Mutational refinement of a minibinder against a DUF7684 domain-containing protein

The target was a DUF7684 domain-containing protein from an unclassified Oleiphilus.

Target sequence: MSLDLLCRYHNDAVYACFLPSFDQSIPTFDIGSQHFICFIGGDFRPISDGKLARLASDLLAQGACYFVCWGSDSERFHDLIEDMLLGDVARSAEEAIVMNSWHVYSDLSEALLFFLCHASPSSSYTEQSISRVAITLAQEDNSKIIQTFLSQPELYVD

Starting minibinder sequence: GREEEIRRLSEEVYEEVRRELPEAFERLSEEQIRAIIRYYAHKYVEHRNRGIPLEEFEGERYPSEELSDAENIANFVLHYLRNL

This is the structural model for those sequences.
Amino acid sequence: MSLDLLCRYHNDAVYACFLPSFDQSIPTFDIGSQHFICFIGGDFRPISDGKLARLASDLLAQGACYFVCWGSDSERFHDLIEDMLLGDVARSAEEAIVMNSWHVYSDLSEALLFFLCHASPSSSYTEQSISRVAITLAQEDNSKIIQTFLSQPELYVD
Amino acid sequence: GREEEIRRLSEEVYEEVRRELPEAFERLSEEQIRAIIRYYAHKYVEHRNRGIPLEEFEGERYPSEELSDAENIANFVLHYLRNL
Repeated sequence: MSLDLLCRYHNDAVYACFLPSFDQSIPTFDIGSQHFICFIGGDFRPISDGKLARLASDLLAQGACYFVCWGSDSERFHDLIEDMLLGDVARSAEEAIVMNSWHVYSDLSEALLFFLCHASPSSSYTEQSISRVAITLAQEDNSKIIQTFLSQPELYVD
Repeated sequence: GREEEIRRLSEEVYEEVRRELPEAFERLSEEQIRAIIRYYAHKYVEHRNRGIPLEEFEGERYPSEELSDAENIANFVLHYLRNL
């Protein structure tokens, strides 16, 4: 799967990635920054906890520092991420806090607006250049909407 | 600043957790509980400042405007610890 650079929004590079199946590994991102704010959109209901935990772990290992989870059953994915983060924090007392939010009842456009404008990582990342990566799981129609929105965000953001 | 606010809130929440759920300290160390508190304090401060609720449906539980910041954080922490 390719990672498509869609725009630069207030100096943040914004990318999109479509994962057509739940069994597919995420690619290694070449995004030019150590960390990224991650939107994950899809229907999480058919995906096992084990696969979701693997996905979250892979994204964390690549530098995800904020997860914006959107779609049906996205709270379950959020809660899995939170349990992983709390396990790490409790064990290591790390200071770099990874943030997350879930958005099951927002329209896709509202969730994307949050992703662009309100999803701000903890202050431990403030001295770094940070990219934004929007990942769509399986739902090709949503992937096209996300790409359209994020290619010209000024049309949707006031 | 923000770090000082998070530290202050975390200490206030720690005292409440010790009062309300002393048995959590039998399962987890003091350091583990302080780390959990710091996580929720940080998450709360980020979302409070942006006006976005932490939970939008099912229980309809947003941070309460009638509770202090420390009380809201404590509610999130206690909920997590009680469900471990």

All structures and binding outcomes described here were predicted by computation rather than measured.

The first step combined E46W and E56N in the binder. Glu46, on helix 3, had rested against target Met99, while Glu56, in a loop, grazed target His103. Carrying these mutations, the binder was predicted to bind far worse than the starting design. No reliable pose emerged; tryptophan may have been too bulky for the site.

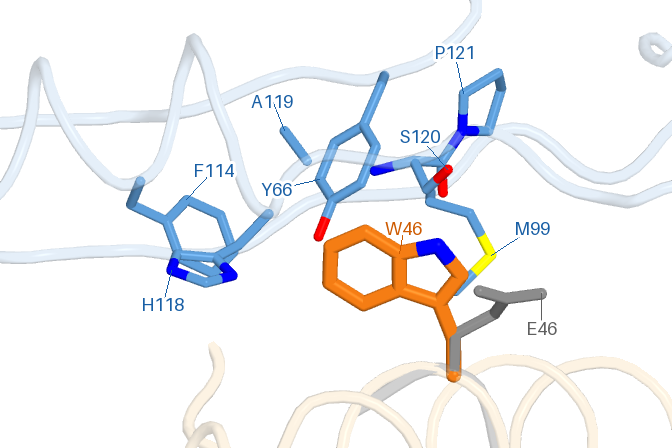
E46W near target Met99 and Ser120, with the old side chain in gray, the new one in orange and target residues in blue. Only one of the repeated predictions is pictured each time, with dashes for its possible hydrogen bonds; the text counts only contacts that most of the models share.

The second step paired E3S on helix 1 with F57D in the loop, replacing residues without steady target contacts. This form was predicted to grip the target far less tightly. It could not be placed with confidence, and the original contacts did not explain why.

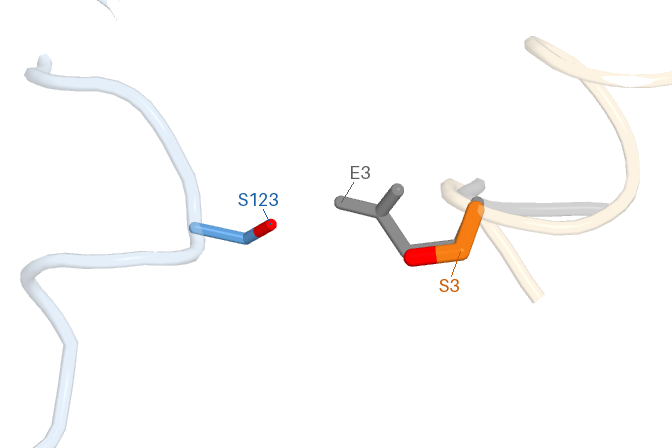
E3S, shown with target Ser123.

Next came R38E on helix 3 and F57V, again at positions lacking persistent contacts. In the prediction, this mutant looked about the same as the starting design, which was retained. Neither new residue engaged the target, suggesting that position 57 did not need an aromatic ring in this background.

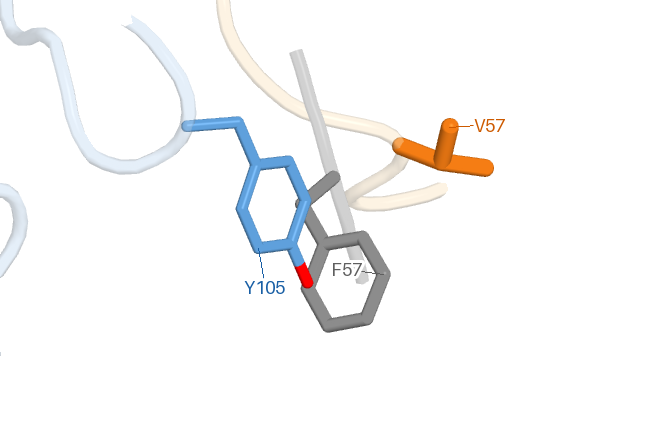
F57V, shown with target Tyr105.

The fourth step introduced Y40R and E56S. Tyr40, on helix 3, had hydrogen-bonded to target Glu82 and lain against it and Leu86; binder Glu56 only brushed target His103. The variant was predicted to enhance affinity greatly and became the running best. In a shifted pose, Arg40 kept that packing and formed a salt bridge with target Glu82, while Ser56 made a backbone-to-backbone hydrogen bond with target Trp102. Binder Gln32 and Ile36 also reached target Ala90. A positive charge plausibly suited this acidic target helix, although the mutations were not tested separately.

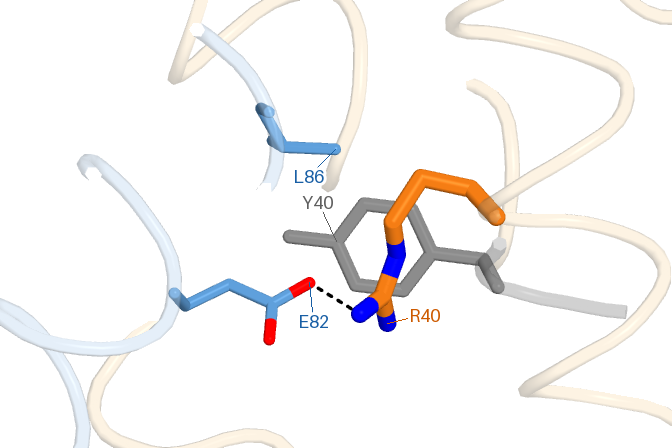
Y40R, shown with target Glu82 and Leu86.

R40Y was then combined with I52L, replacing the arginine paired with target Glu82 and a loop isoleucine resting on target Phe114. On this prediction, the pair would make binding weaker. The pose moved, Tyr40 offered target Glu82 a hydrogen bond, Leu52 met target Ser120, and the contacts with target Ala90 disappeared. Loss of the salt bridge was a likely contributor.

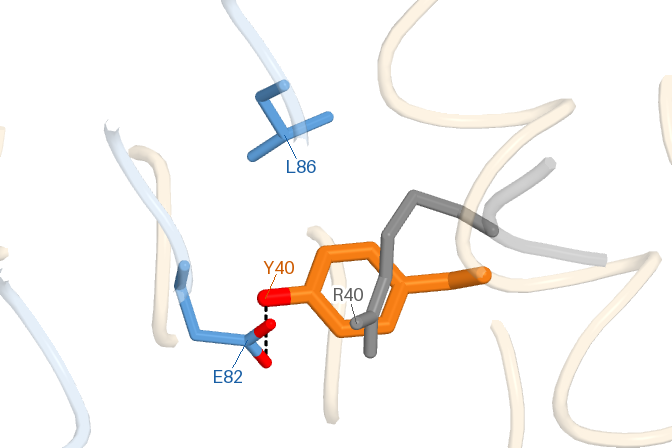
R40Y, shown with target Glu82 and Leu86.

The sixth step tested Y39F and E60A. Tyr39, on helix 3, had nestled among target Leu85, Leu86, Val89 and Ile97 and hydrogen-bonded to the Val98 backbone. Binder loop residue Glu60 had made a backbone hydrogen bond to target Glu75, close to the like-charged Asp79. With both mutations, the binder was predicted to bind far worse than the running best. No dependable pose resulted. The missing tyrosine hydroxyl may have mattered, though E60A could have contributed.

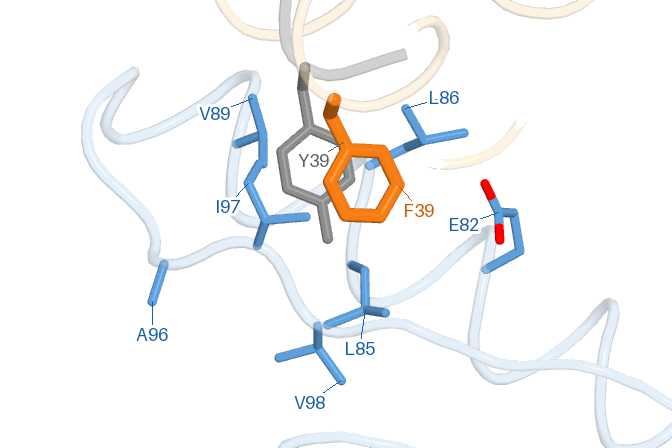
Y39F, shown with target Leu85, Leu86, Val89, Ile97 and Val98.

I36F and G59P followed. Ile36, on helix 3, had contacted target Leu86 and Ala90, while the loop's Gly59 skimmed target Glu75, His78 and Trp102. This form was expected to hold the target far less tightly. Its placement was uncertain; phenylalanine may have crowded the target helix, or proline may have restricted the loop.

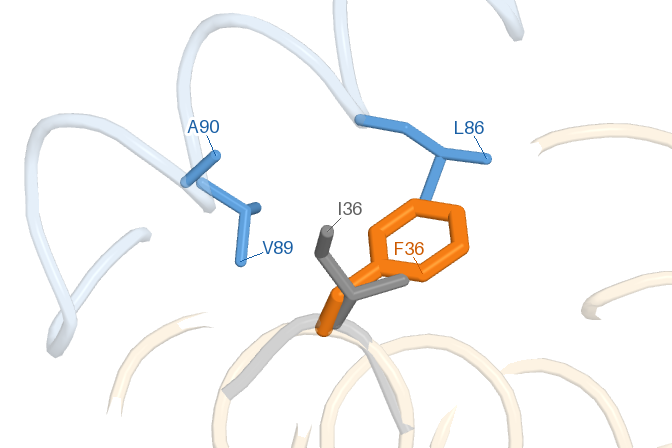
I36F, shown with target Leu86, Val89 and Ala90.

The eighth step joined R40Y to R61E. Arg40 had bridged to target Glu82, and Arg61, in the loop, had lightly touched target Asp79 and Asp83. As modelled, the mutant looked like a large setback. It had no convincing pose, perhaps because removing positive charges and adding a negative one disfavored approach to this acidic surface.

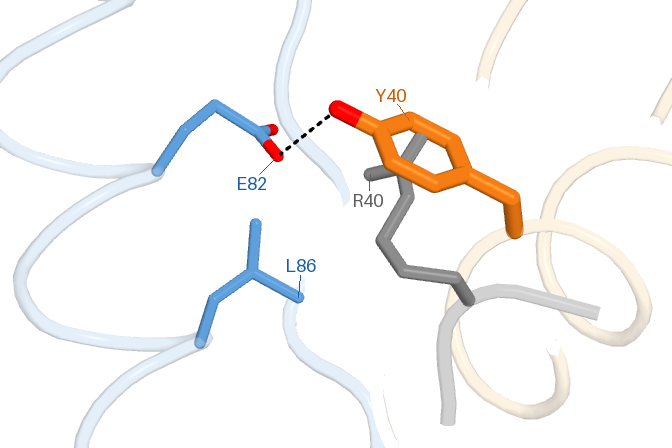
R40Y beside target Glu82 and Leu86.

The ninth step made I52L and S56E, where Ile52 had touched target Phe114 and Ser56 had bonded to the backbone of target Trp102. The variant was computed to be affinity-neutral and was not carried forward. Leu52 contacted target Phe114 and His118, while Glu56 kept the backbone bond and added a hydrogen bond to target Ser106. The backbone pairing thus did not require serine, which pointed indirectly to Arg40 as the main source of the earlier gain.

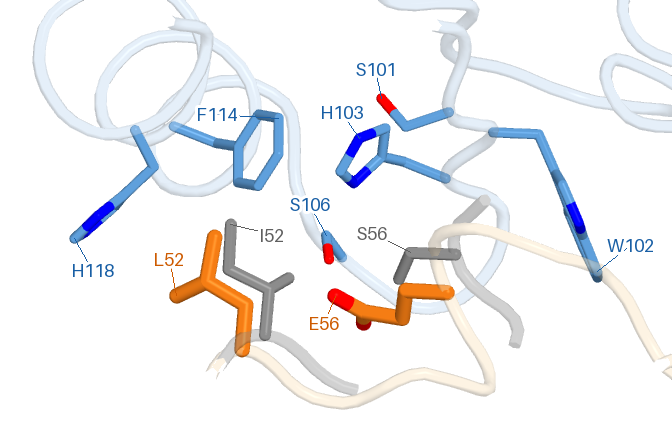
S56E and I52L, shown with target Trp102, Ser106, Phe114 and His118.

E46Q was next paired with I52S. In the running best, Glu46 hydrogen-bonded to target Ser122 and Ser123, and Ile52 lay against target Phe114. These mutations were predicted to make binding weaker. Gln46 instead touched target Met99 and bonded to the backbones of Ser120 and Pro121, while binder Arg2 lost its bond to target Ser123. Ser52 still met target Phe114. An amide may have suited the serine loop less than a carboxylate, or serine may have been a poorer partner for the aromatic ring.

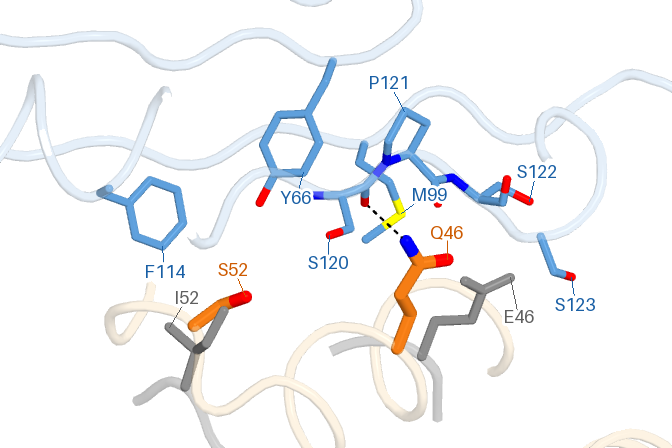
E46Q and I52S, shown with target Met99, Phe114 and Ser120 through Ser123.

The eleventh step introduced I52V and E58N in the loop, where Ile52 had contacted target Phe114 and Glu58 had grazed target His78 and Trp102. Carrying both, the binder was predicted to bind better and became the running best. Val52 stayed on target Phe114, and Asn58 brushed target Trp102. Elsewhere, binder Tyr39 gained a bond to the backbone of target Ala96, and binder His47 engaged target Tyr66 and the Asn100 backbone, although Arg40 left target Leu86. A smaller side chain or reduced negative charge may have let helix 3 settle more favorably.

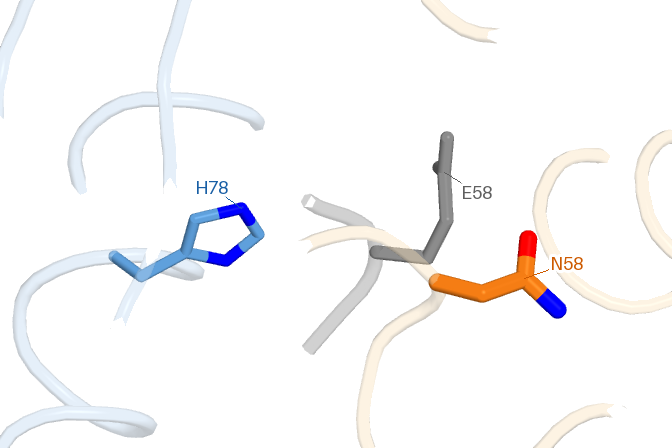
E58N, shown with target His78.

G1S and E55R were then applied to this design. The terminal Gly1 had no steady contact, and Glu55, in the loop, lightly touched target Trp102 and Tyr105. This form was predicted to grip less tightly. Ser1 remained free, while Arg55 lay against target Glu75, His78 and Trp102 and formed a salt bridge with Asp79. However, binder Ile36, Tyr39 and His47 lost contacts with target Leu86, Ala96 and Tyr66, respectively, suggesting that the loop gained at the expense of helix 3.

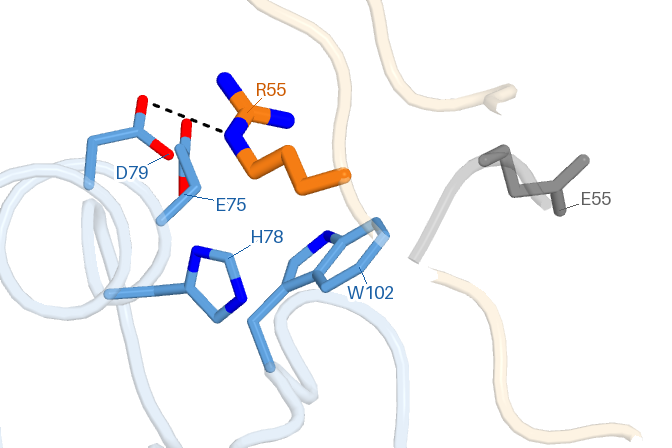
E55R, shown with target Glu75, His78, Asp79 and Trp102.

The thirteenth step combined R40G and Y80V. Arg40 had paired with target Glu82, while Tyr80, on helix 4, covered target Asp83 and Leu86 and bonded to the Gly87 backbone. The mutant looked, in the prediction, like a substantial step backward. No trustworthy pose was found, plausibly because neither short replacement could reach those partners; glycine may also have destabilized helix 3.

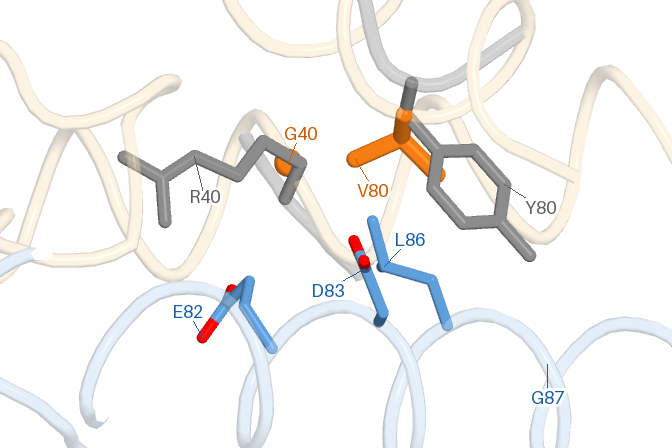
Y80V and R40G, shown with target Glu82, Asp83, Leu86 and Gly87.

E46N and Y62V came next. Glu46 had touched target Met99 and bonded to Ser122 and Ser123, whereas binder Tyr62, in the loop, had no lasting contact. For the modelled complex, this was a strongly affinity-reducing change. Asn46 retained only target Met99, and Val62 stayed unengaged. The shorter, neutral asparagine probably could not hold the serine loop, although an effect of Y62V on the binder's fold remained possible.

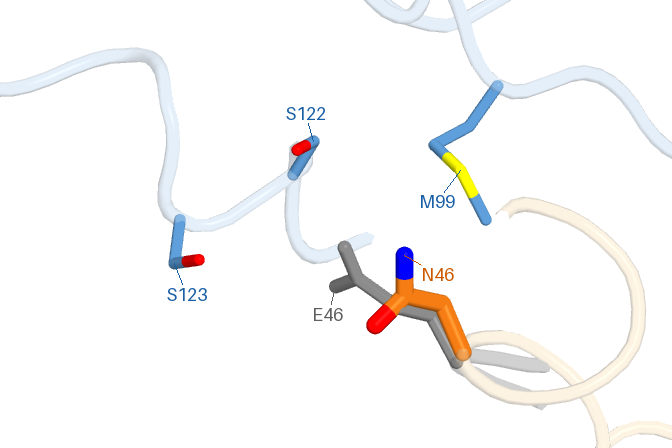
E46N, shown with target Met99, Ser122 and Ser123.

The fifteenth step made Y39V and K43W on helix 3. Tyr39 had occupied the hydrophobic patch around target Leu86, while Lys43 formed a salt bridge with target Glu82, lay along Ile97 and Met99, and bonded to the Val98 backbone. On this prediction, binding would be far weaker. The pose shifted, leaving Val39 against target Ser92 and Ile97, and Trp43 bonded to target Tyr66 beside Met99 and Ser101. These contacts apparently could not replace the aromatic packing and charge pairing.

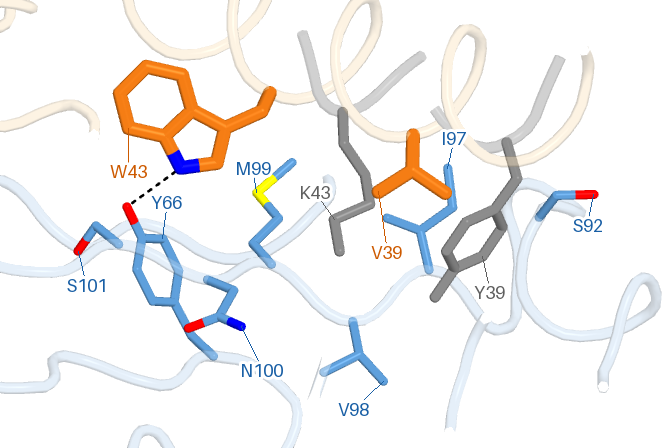
Y39V and K43W, shown with target Tyr66, Ser92, Ile97, Met99 and Ser101.

E46A was then tested with F57A. Glu46 had held target Ser122 and Ser123, and binder Phe57 now skimmed target His78, Asn100 and Trp102. Carrying both alanines, the binder was expected to bind far worse than the running best. Its position was unresolved. The loss fitted a need for glutamate at position 46, without excluding a role for F57A.

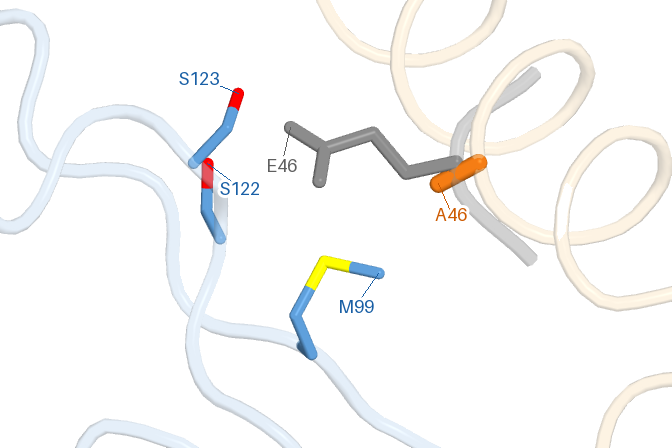
E46A, shown with target Met99, Ser122 and Ser123.

The seventeenth step paired Y39F with F76V. Besides its hydrophobic contacts, Tyr39 had bonded to the backbones of target Ala96 and Val98; binder Phe76, on helix 4, had leaned on target Glu82. This form was predicted to grip far less tightly. Phe39 preserved the packing but not the hydrogen bonds, Val76 made no steady contact, and binder Ile36 lost target Leu86. The hydroxyl again seemed important, though its removal was never tested alone.

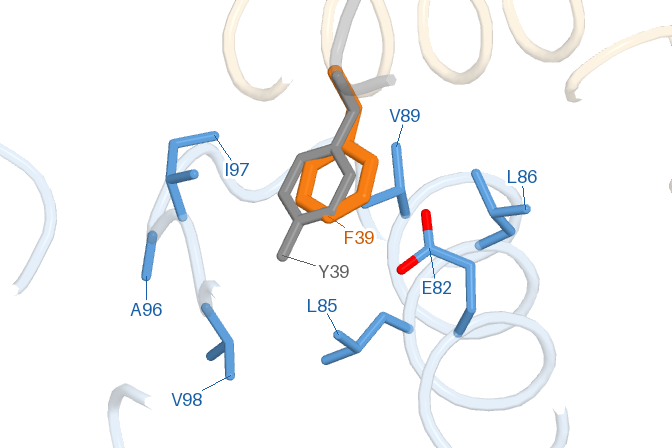
Y39F, shown with target Leu86, Val89, Ala96, Ile97 and Val98.

E55Y and E60R followed. Glu55 had grazed target Trp102 and Tyr105, while Glu60 made a backbone hydrogen bond to target Glu75 despite their like charges. As computed, the mutant looked like a major setback. Tyr55 only brushed target Trp102, Arg60 had no stable contact, and the helix 3 contacts lost in the twelfth step were lost again. Rearrangement of the loop may have outweighed any relief of charge repulsion.

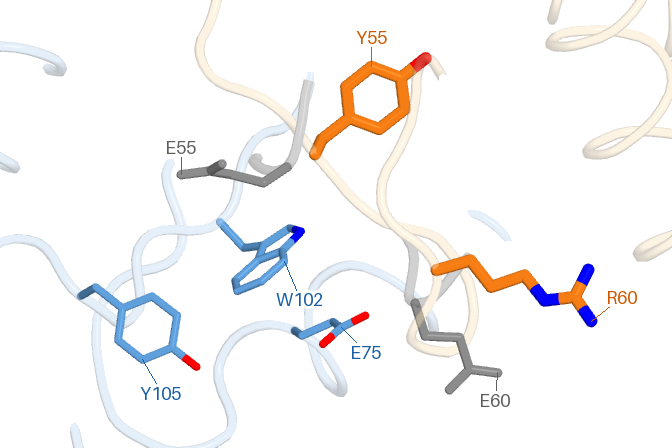
E55Y and E60R, shown with target Glu75, Trp102 and Tyr105.

The best design overall came from the eleventh step. It carried Y40R, I52V, E56S and E58N, had a confidently modelled interface, and was predicted to bind far better than the starting design.

Final sequence: GREEEIRRLSEEVYEEVRRELPEAFERLSEEQIRAIIRYRAHKYVEHRNRGVPLESFNGERYPSEELSDAENIANFVLHYLRNL

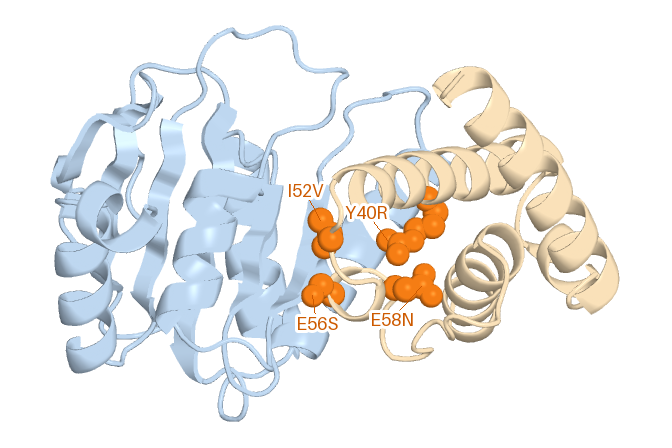
The final complex, with the target in pale blue, the binder in pale orange and side chains that differ from the start as orange spheres.

Taken together, the predictions favored an interface carried by binder helix 3, though paired mutations left each assignment an inference. They favored Ile36 and Tyr39 on the hydrophobic patch around target Leu86, with the tyrosine hydroxyl available to the target backbone; positive Arg40 and Lys43 facing target Glu82; and a glutamate at position 46 reaching target Ser122 and Ser123. Support came from the binder's aromatic Phe76 and Tyr80, a compact hydrophobic residue at position 52 against target Phe114, and the backbone of position 56 paired with target Trp102. The predictions disfavored shrinking the contacting aromatics, replacing Glu46, removing the positive charges near the target's acidic helix, and placing bulky rings at positions 36 or 43. Loop mutations that disturbed the helix 3 contacts also fared poorly, even when they added a salt bridge of their own.